A tryptophan sits in a helix at the binding site, beside two alanines and near loops bearing aromatic side chains. The target is a CO dehydrogenase/acetyl-CoA synthase delta subunit TIM barrel domain-containing protein from the Terrabacteria group. Every structure and outcome here reflects a computed picture of the interface, not a laboratory measurement.

Target: MLRANIYTNPQEPIQVTPGIYELNDPGPEDPFLVTTNFSITYFSVANEIESMGIPAWLLVTDSEGMSVLTAWAAGKFDAEIIAKDAKRFGAPDKVTRKRIILPGHTAVLSGELEEELPDWEVKVGPKEAVDLSAYIKNVL

Starting minibinder, 75 residues: SEMEELVKALAKEFEAWIDREGDEEAKRELEREVKKIIKRNENSDRDPREVLIEAEPIFMKILDRVRERLRERNN

Structure prediction before any mutation:
């Protein structure tokens, strides 16, 4: 499935449409994760979560198709962008457990994101997508 | 160094996808490009963020070659 999106269609864009995606039919108290709209990043996260059967929400920001680290470095993944996209894509209407999980490499954004989303708990997730299932099971 | 750690972290994301496809040529190329970037910047006081911004397009070109090889195999 994922192979067809990136590697078998030369016109397939490397960017994912920004939005809030549903992984494994999440409910209002399930984890709410955030990443950028780089397709490799998106599919790494989605594949790990879906293969482990974990229900989760995934906010995909408009970060111009850059990976998390590069978007952060370029000023395209910051607290203002995350908060803006969470609101415009309707996160308050989807979740009652207002807890947003940052990618581990962007832990530095935690304080600013708490200021931008004051009614949300901000958690720092793992640095690698492969560690998401263990993080959700053992840390959350 | 922080620059080296960040470049390797960025490269891991691309490496994971290359490994999934089994493209050994691309894997060797990624390893070479990581070493070149680190070596080129090892005695620099450059902001590691600038090195990341420069590195990602290089890694994207490798990924593009993997995608092209896959399309050719499916045709």
């Amino acid at each position: 499935m994922l192979r067809a999106n990136i590697y078998t269609n030369p016109q397939e864009p490397i960017q994912v449409t920004p939005g809030i995606y549903e992984l494994n039919d999440p409910g209002p108290e399930d984890p709410f994760l955030v990443t950028t709209n780089f397709s490799i990043t998106y599919f790494s996260v989605a594949n790990e979560i879906e293969s482990m059967g974990i229900p989760a929400w995934l906010l995909v920001t408009d970060s111009e198709g850059m990976s998390v680290l590069t978007a952060w470095a370029a000023g395209k993944f910051d607290a203002e962008i995350i908060a803006k996209d969470a609101k415009r894509f309707g996160a308050p209407d989807k979740v009652t457990r207002k807890r947003i999980i940052l990618p581990g490499h962007t832990a530095v954004l935690s304080g600013e994101l708490e200021e931008e989303l004051p009614d949300w708990e901000v958690k720092v997730g793992p640095k690698e997508a492969v560690d998401l299932s263990a993080y959700i099971k053992n840390v959350l | 160094s922080e620059m080296e750690e960040l470049v390797k972290a960025l490269a891991k994301e691309f490496e994971a996808w290359i490994d999934r496809e089994g493209d050994e040529e691309a894997k060797r190329e990624l390893e070479r490009e990581v070493k070149k970037i680190i070596k080129r910047n090892e005695n620099s006081d450059r902001d590691p963020r600038e090195v990341l911004i420069e590195a990602e397009p290089i890694f994207m070109k490798i990924l593009d070659r993997v995608r092209e090889r896959l399309r050719e195999r499916n045709n």

The binder meets the target through helices 1 and 3. Each mutant is compared with the parent sequence, the best design so far. Residues belong to the binder unless identified as the target's.

## Mutant 1

Q: Assume phenylalanine is introduced in place of Leu70. Is binding predicted to drop?

A: No, it is predicted to stay level. Leu70, in helix 3, only grazes target Tyr7, so there seems little to lose. The ring finds no lasting partner, and Arg67 stops resting against that tyrosine. Leucine stays.

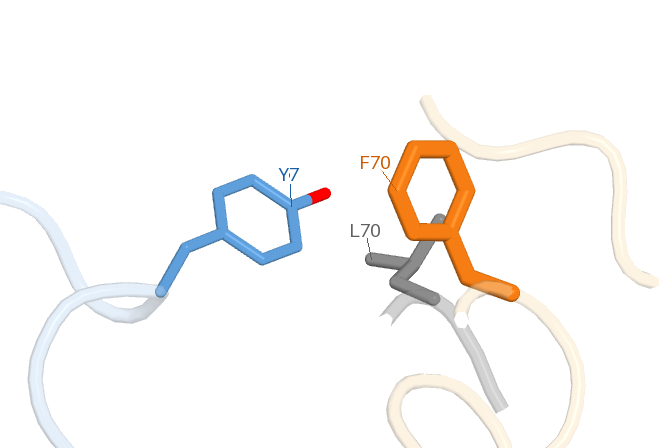
Phenylalanine in place of Leu70 near target Tyr7, with the old side chain gray, the new one orange and target residues blue. Throughout, dashed lines are the polar contacts of just the one model drawn; the text counts only contacts that most of the models share.

## Mutant 2

Q: With glutamine in place of Glu21, does predicted binding go down?

A: No, it is predicted to rise greatly. This helix 1 position goes from no stable contact to brushing target Tyr7. Elsewhere, Lys12 settles against target Glu128, while Arg67 leaves the tyrosine. Removing a negative charge may help, but these modest changes hardly explain so large a gain. Gln21 joins the parent sequence.

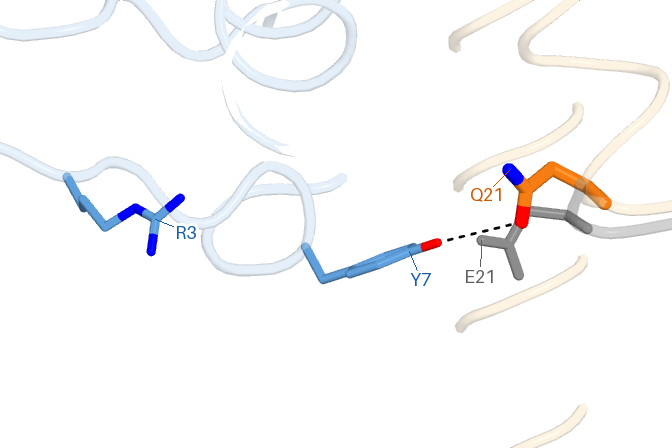
Glutamine in place of Glu21, with target Arg3 and Tyr7.

## Mutant 3

Q: Are tryptophan in place of Ala9 and serine in place of Arg67 likely to hurt the interaction?

A: Yes, the predicted harm is large. In helix 1, Ala9 grazes target Leu69 and His105, whereas tryptophan lies against target His105, Lys127 and Glu128. In helix 3, the short serine loses arginine's hydrogen bonds to the backbone of target Pro10 and Glu12. The binder also shifts position. Either replacement could be responsible, and neither is kept.

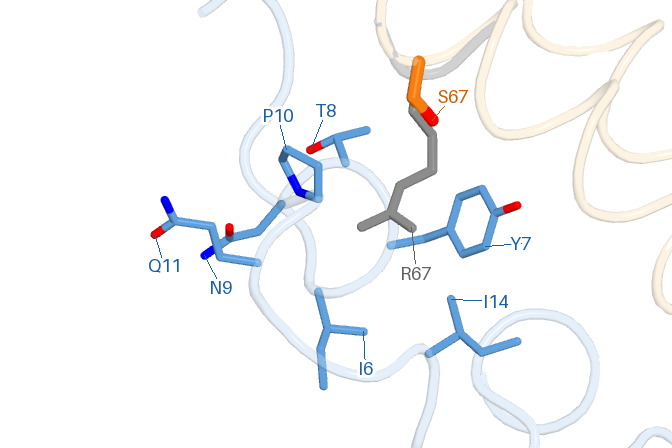
Serine in place of Arg67, with target residues including Tyr7, Thr8 and Pro10.

## Mutant 4

Q: Would valine in place of Ile53 help or hurt?

A: Neither, by prediction. Both side chains reach from helix 3 to target Ala73 and Ala74, so the smaller one apparently covers this nonpolar patch adequately. Isoleucine stays.

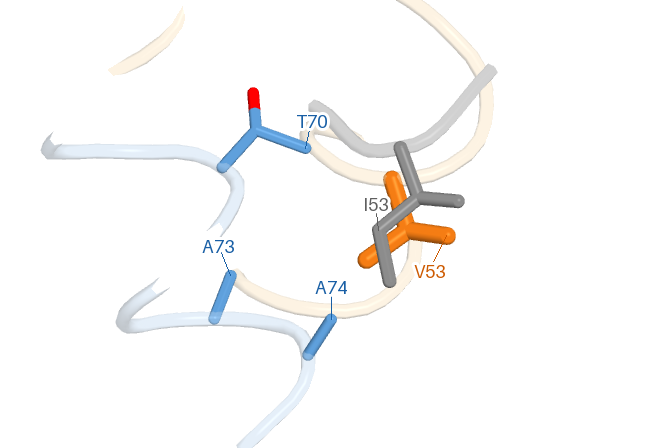
Valine in place of Ile53, with target Thr70, Ala73 and Ala74.

## Mutant 5

Q: Are methionine in place of Leu52 and isoleucine in place of Arg67 worth trying?

A: Probably not; binding is predicted to fall sharply. Position 52, in helix 3, trades target Ala73 for target Leu69, which Leu10 now also meets. Ile67 only skims target Ile14, and its side chain cannot donate arginine's hydrogen bonds. That loss is a plausible cause, though methionine may contribute. Both are dropped.

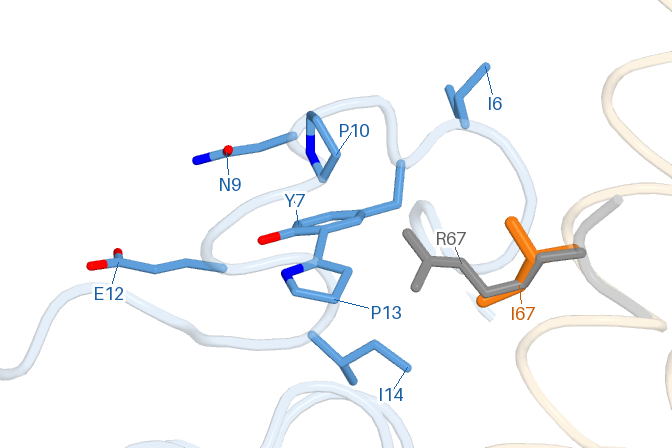
Isoleucine in place of Arg67, with target residues including Pro10, Glu12 and Ile14.

## Mutant 6

Q: Suppose lysine stands in place of Arg20. Is binding predicted to drop?

A: No, it is predicted to hold steady. The helix 1 arginine makes only glancing contact with target Ser44. Lysine loses this but keeps the positive charge. The parent sequence is unchanged.

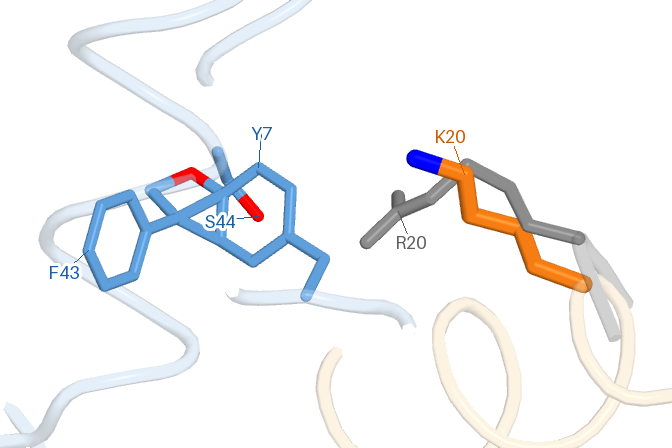
Lysine in place of Arg20, with target Tyr7, Phe43 and Ser44.

## Mutant 7

Q: After phenylalanine goes in place of Leu6, does modelled binding go down?

A: No, modelled binding stays level. Leu6, in helix 1, scarcely reaches target Leu69, while the larger ring rests on target Leu69 and Trp72. Trp17 gains contact with target Pro10 as Arg71 loses it, and Arg67 adds a backbone hydrogen bond to target Gln11. The extra contact brings no evident benefit, and leucine stays.

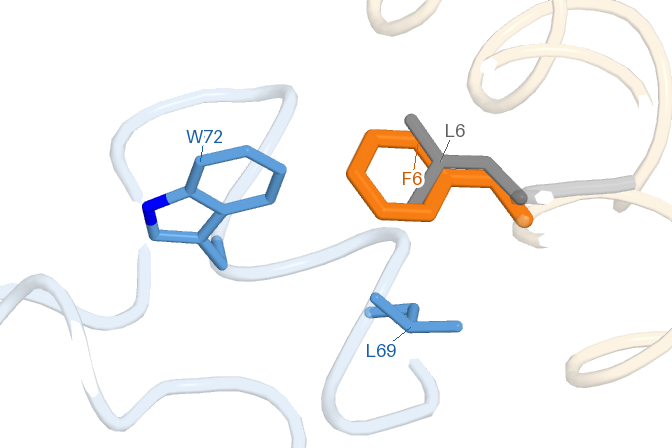
Phenylalanine in place of Leu6, with target Leu69 and Trp72.

## Mutant 8

Q: Are arginine in place of Ala16 and alanine in place of Arg71 likely to hurt the interaction?

A: No, they are predicted to help. Ala16, in helix 1, has no steady partner, but arginine forms a salt bridge with target Glu128. In helix 3, Ala71 gives up most of the contact with target Pro10, and Arg49 gains a hydrogen bond to the backbone of target Trp72. The charge pairing plausibly helps, although neither replacement is tested alone. Both enter the parent sequence.

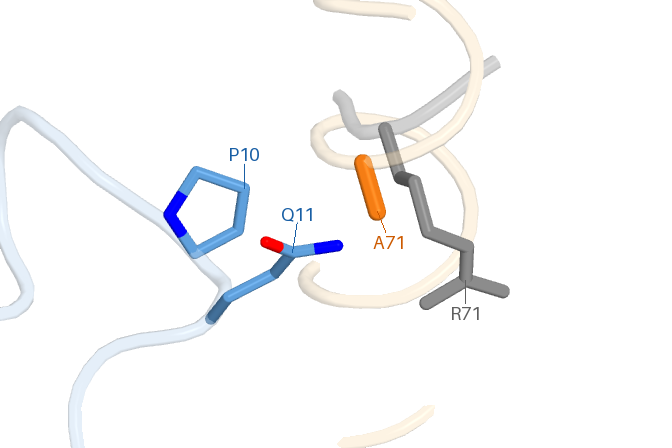
Alanine in place of Arg71, with target Pro10 and Gln11.

## Mutant 9

Q: Would isoleucine in place of Arg67, with valine in place of Leu70, help or hurt?

A: They are predicted to hurt. Ile67 touches target Pro10 but loses the backbone hydrogen bonds, and position 70 moves from that proline to target Thr8. Arg20's contact with target Tyr7 and Arg49's hydrogen bond also disappear. Losing the arginine may matter most, but valine's share is unknown. Neither is kept.

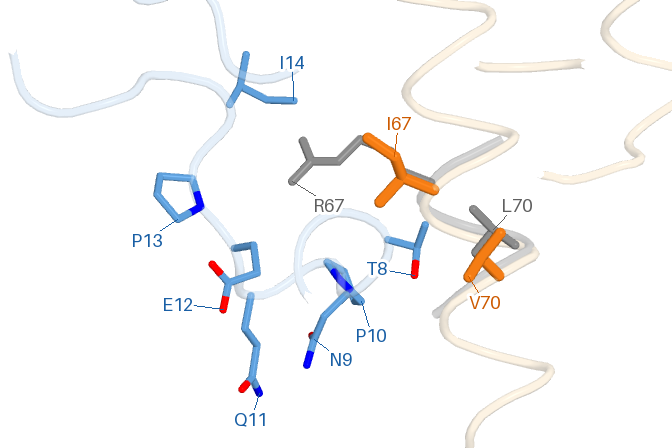
Isoleucine in place of Arg67 and valine in place of Leu70, with target Thr8 through Ile14.

## Mutant 10

Q: Consider aspartate in place of Glu13 and isoleucine in place of Arg67. Worth it?

A: Probably not; a steep fall in binding is predicted. Glu13, in helix 1, lies against target Ile40 and Thr41, hydrogen bonding to the threonine's side chain and backbone. Aspartate keeps the charge but seems too short for those bonds. Arg67's bonds vanish too, and Arg20 leaves target Tyr7, so the cause may be shared. Both are dropped.

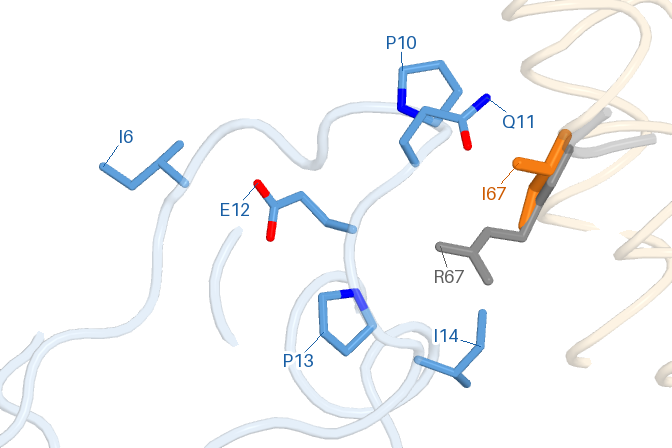
Isoleucine in place of Arg67, with target residues including Ile6, Pro10 and Glu12.

## Mutant 11

Q: Assume phenylalanine goes in place of Trp17 and isoleucine in place of Arg67. Is binding predicted to drop?

A: Yes, it is predicted to drop. The smaller ring in helix 1 keeps target Ile6 and Ile40 but loses target Tyr7, as does Arg20. Ile67 and Leu70 now meet that tyrosine, which apparently does not offset the lost ring contact and Arg67 hydrogen bonds. The parent sequence stands.

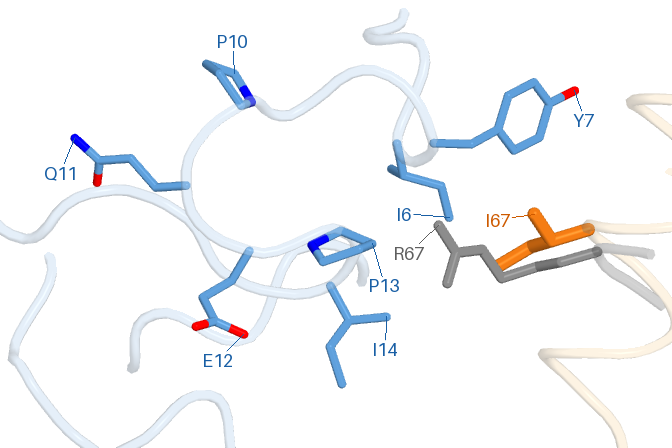
Isoleucine in place of Arg67, with target residues including Ile6, Tyr7 and Pro10.

## Mutant 12

Q: With tryptophan in place of Asn74, does computed binding go down?

A: No, computed binding stays about the same. At the end of helix 3, asparagine brushes target Thr8 and Pro10. Tryptophan leans on target Asn9 instead, while Arg49 loses its hydrogen bond. Bulk at this edge seems to offer little, and asparagine stays.

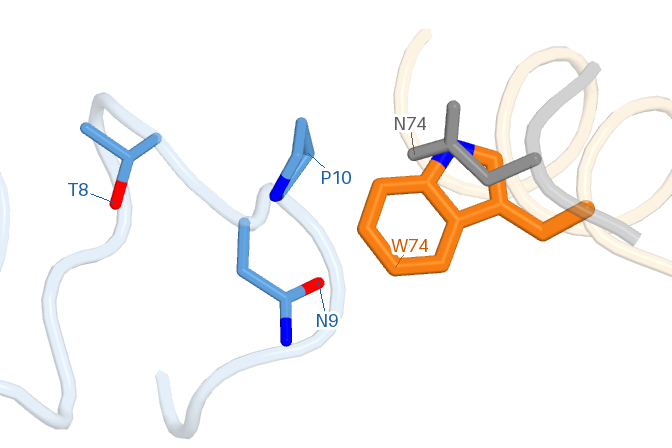
Tryptophan in place of Asn74, with target Thr8, Asn9 and Pro10.

## Mutant 13

Q: Is valine in place of Leu52 likely to hurt the interaction?

A: No, little change is expected. Valine keeps target Ala73 and adds target Leu69 and Thr70. Trp17 reaches target Pro10, and Gln21 and Arg67 gain backbone hydrogen bonds to target Tyr7 and Gln11, respectively. The contacts do not explain why no gain follows. Leucine stays.

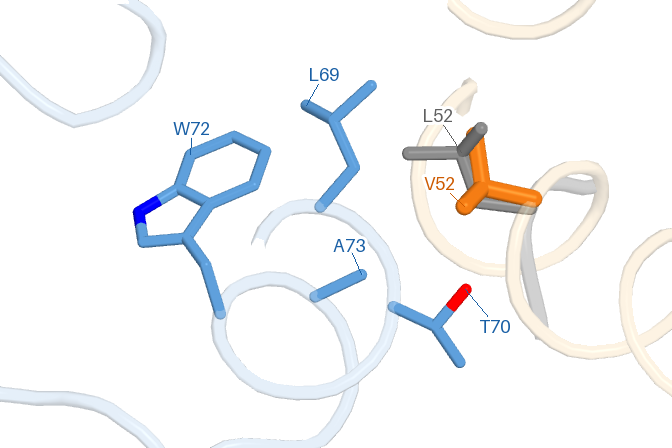
Valine in place of Leu52, with target Leu69, Thr70, Trp72 and Ala73.

## Mutant 14

Q: Would valine in place of Phe14 help or hurt?

A: It is predicted to hurt greatly. Phe14, in helix 1, rests against target Phe38, while valine holds no stable contact. Arg20 leaves target Tyr7, Leu52 leaves target Ala73, and Arg49 loses its hydrogen bond. These scattered losses suggest that the aromatic pair helps seat the whole binder. Phenylalanine stays.

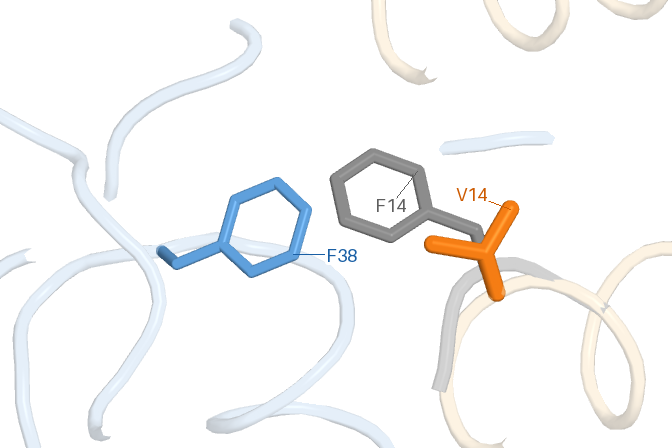
Valine in place of Phe14, with target Phe38.

## Mutant 15

Q: Are glutamine in place of Glu13 and lysine in place of Leu70 worthwhile?

A: Not for binding; no change is expected. Glutamine still meets target Ile40 and Thr41, keeping the hydrogen bond to the threonine's side chain but not its backbone. Lysine touches target Pro10 as leucine does, and Trp17, Gln21 and Arg67 gain the same contacts as in mutant 13. Reach may matter more than charge at position 13. Neither replacement is kept.

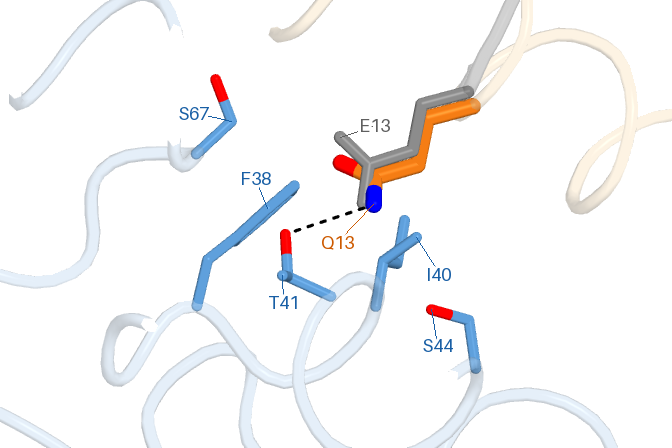
Glutamine in place of Glu13, with target residues including Phe38, Ile40 and Thr41.

## Mutant 16

Q: Suppose tryptophan is introduced in place of Arg49. Is binding predicted to drop?

A: Yes, a large drop is predicted. Arg49, in helix 3, lies along target Trp72 and Ala73 and hydrogen bonds to the former's backbone. The mutant cannot be placed reliably on the target, so its contacts are unknown. A rigid, bulky ring may not fit where flexible arginine does. Arginine stays.

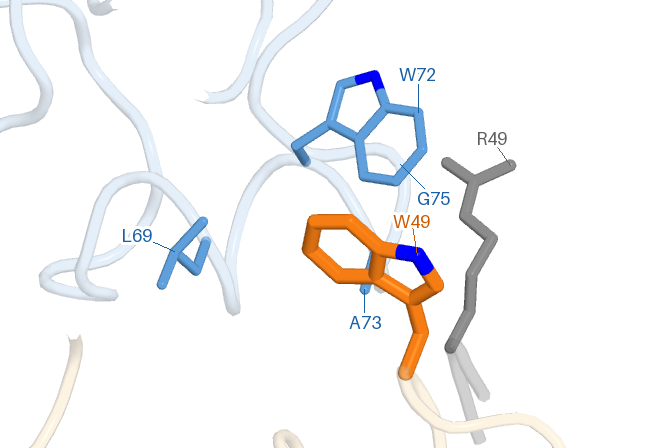
Tryptophan in place of Arg49, with target Leu69, Trp72, Ala73 and Gly75.

## What this target wants

The best design overall is mutant 8, with glutamine in place of Glu21, arginine in place of Ala16 and alanine in place of Arg71. It is predicted to bind far better than the start, and its interface is modelled with confidence.

Final sequence: SEMEELVKALAKEFERWIDRQGDEEAKRELEREVKKIIKRNENSDRDPREVLIEAEPIFMKILDRVRERLAERNN

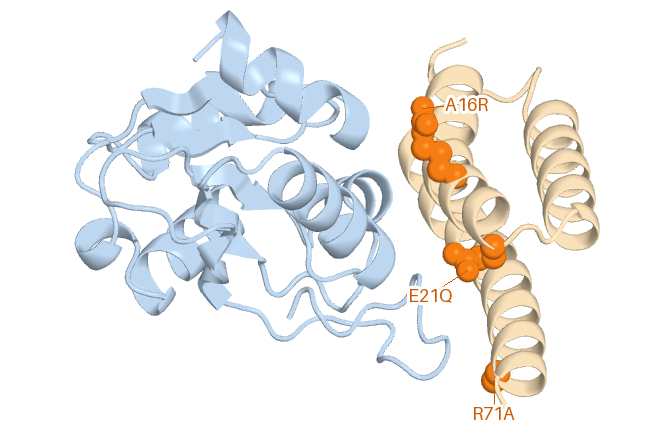
The final complex, with the target pale blue, the binder pale orange and side chains that differ from the start as orange spheres.

The predictions favor an aromatic ring at position 14 against target Phe38 and arginine at 49 beside target Trp72, each supported by a single replacement. They also favor arginine at 67, bonding to the backbone of target Pro10 and Glu12: every mutant lacking it fares worse, though each carries a second replacement.

On helix 1, they prefer neutral glutamine to glutamate at 21. Paired replacements suggest, less firmly, glutamate or glutamine at 13, tryptophan at 17 and a positive charge at 16 facing target Glu128. On helix 3, the nonpolar positions 52 and 53 each tolerate valine. Glu56 bonds to target Ser67 and Thr70, and Met60 covers target Ile14 and Phe38, but neither is varied.

The predictions argue against shrinking Phe14 to valine, putting tryptophan at 49 or giving up Arg67's hydrogen bonds, and they show no reward for larger rings at 6, 70 or 74.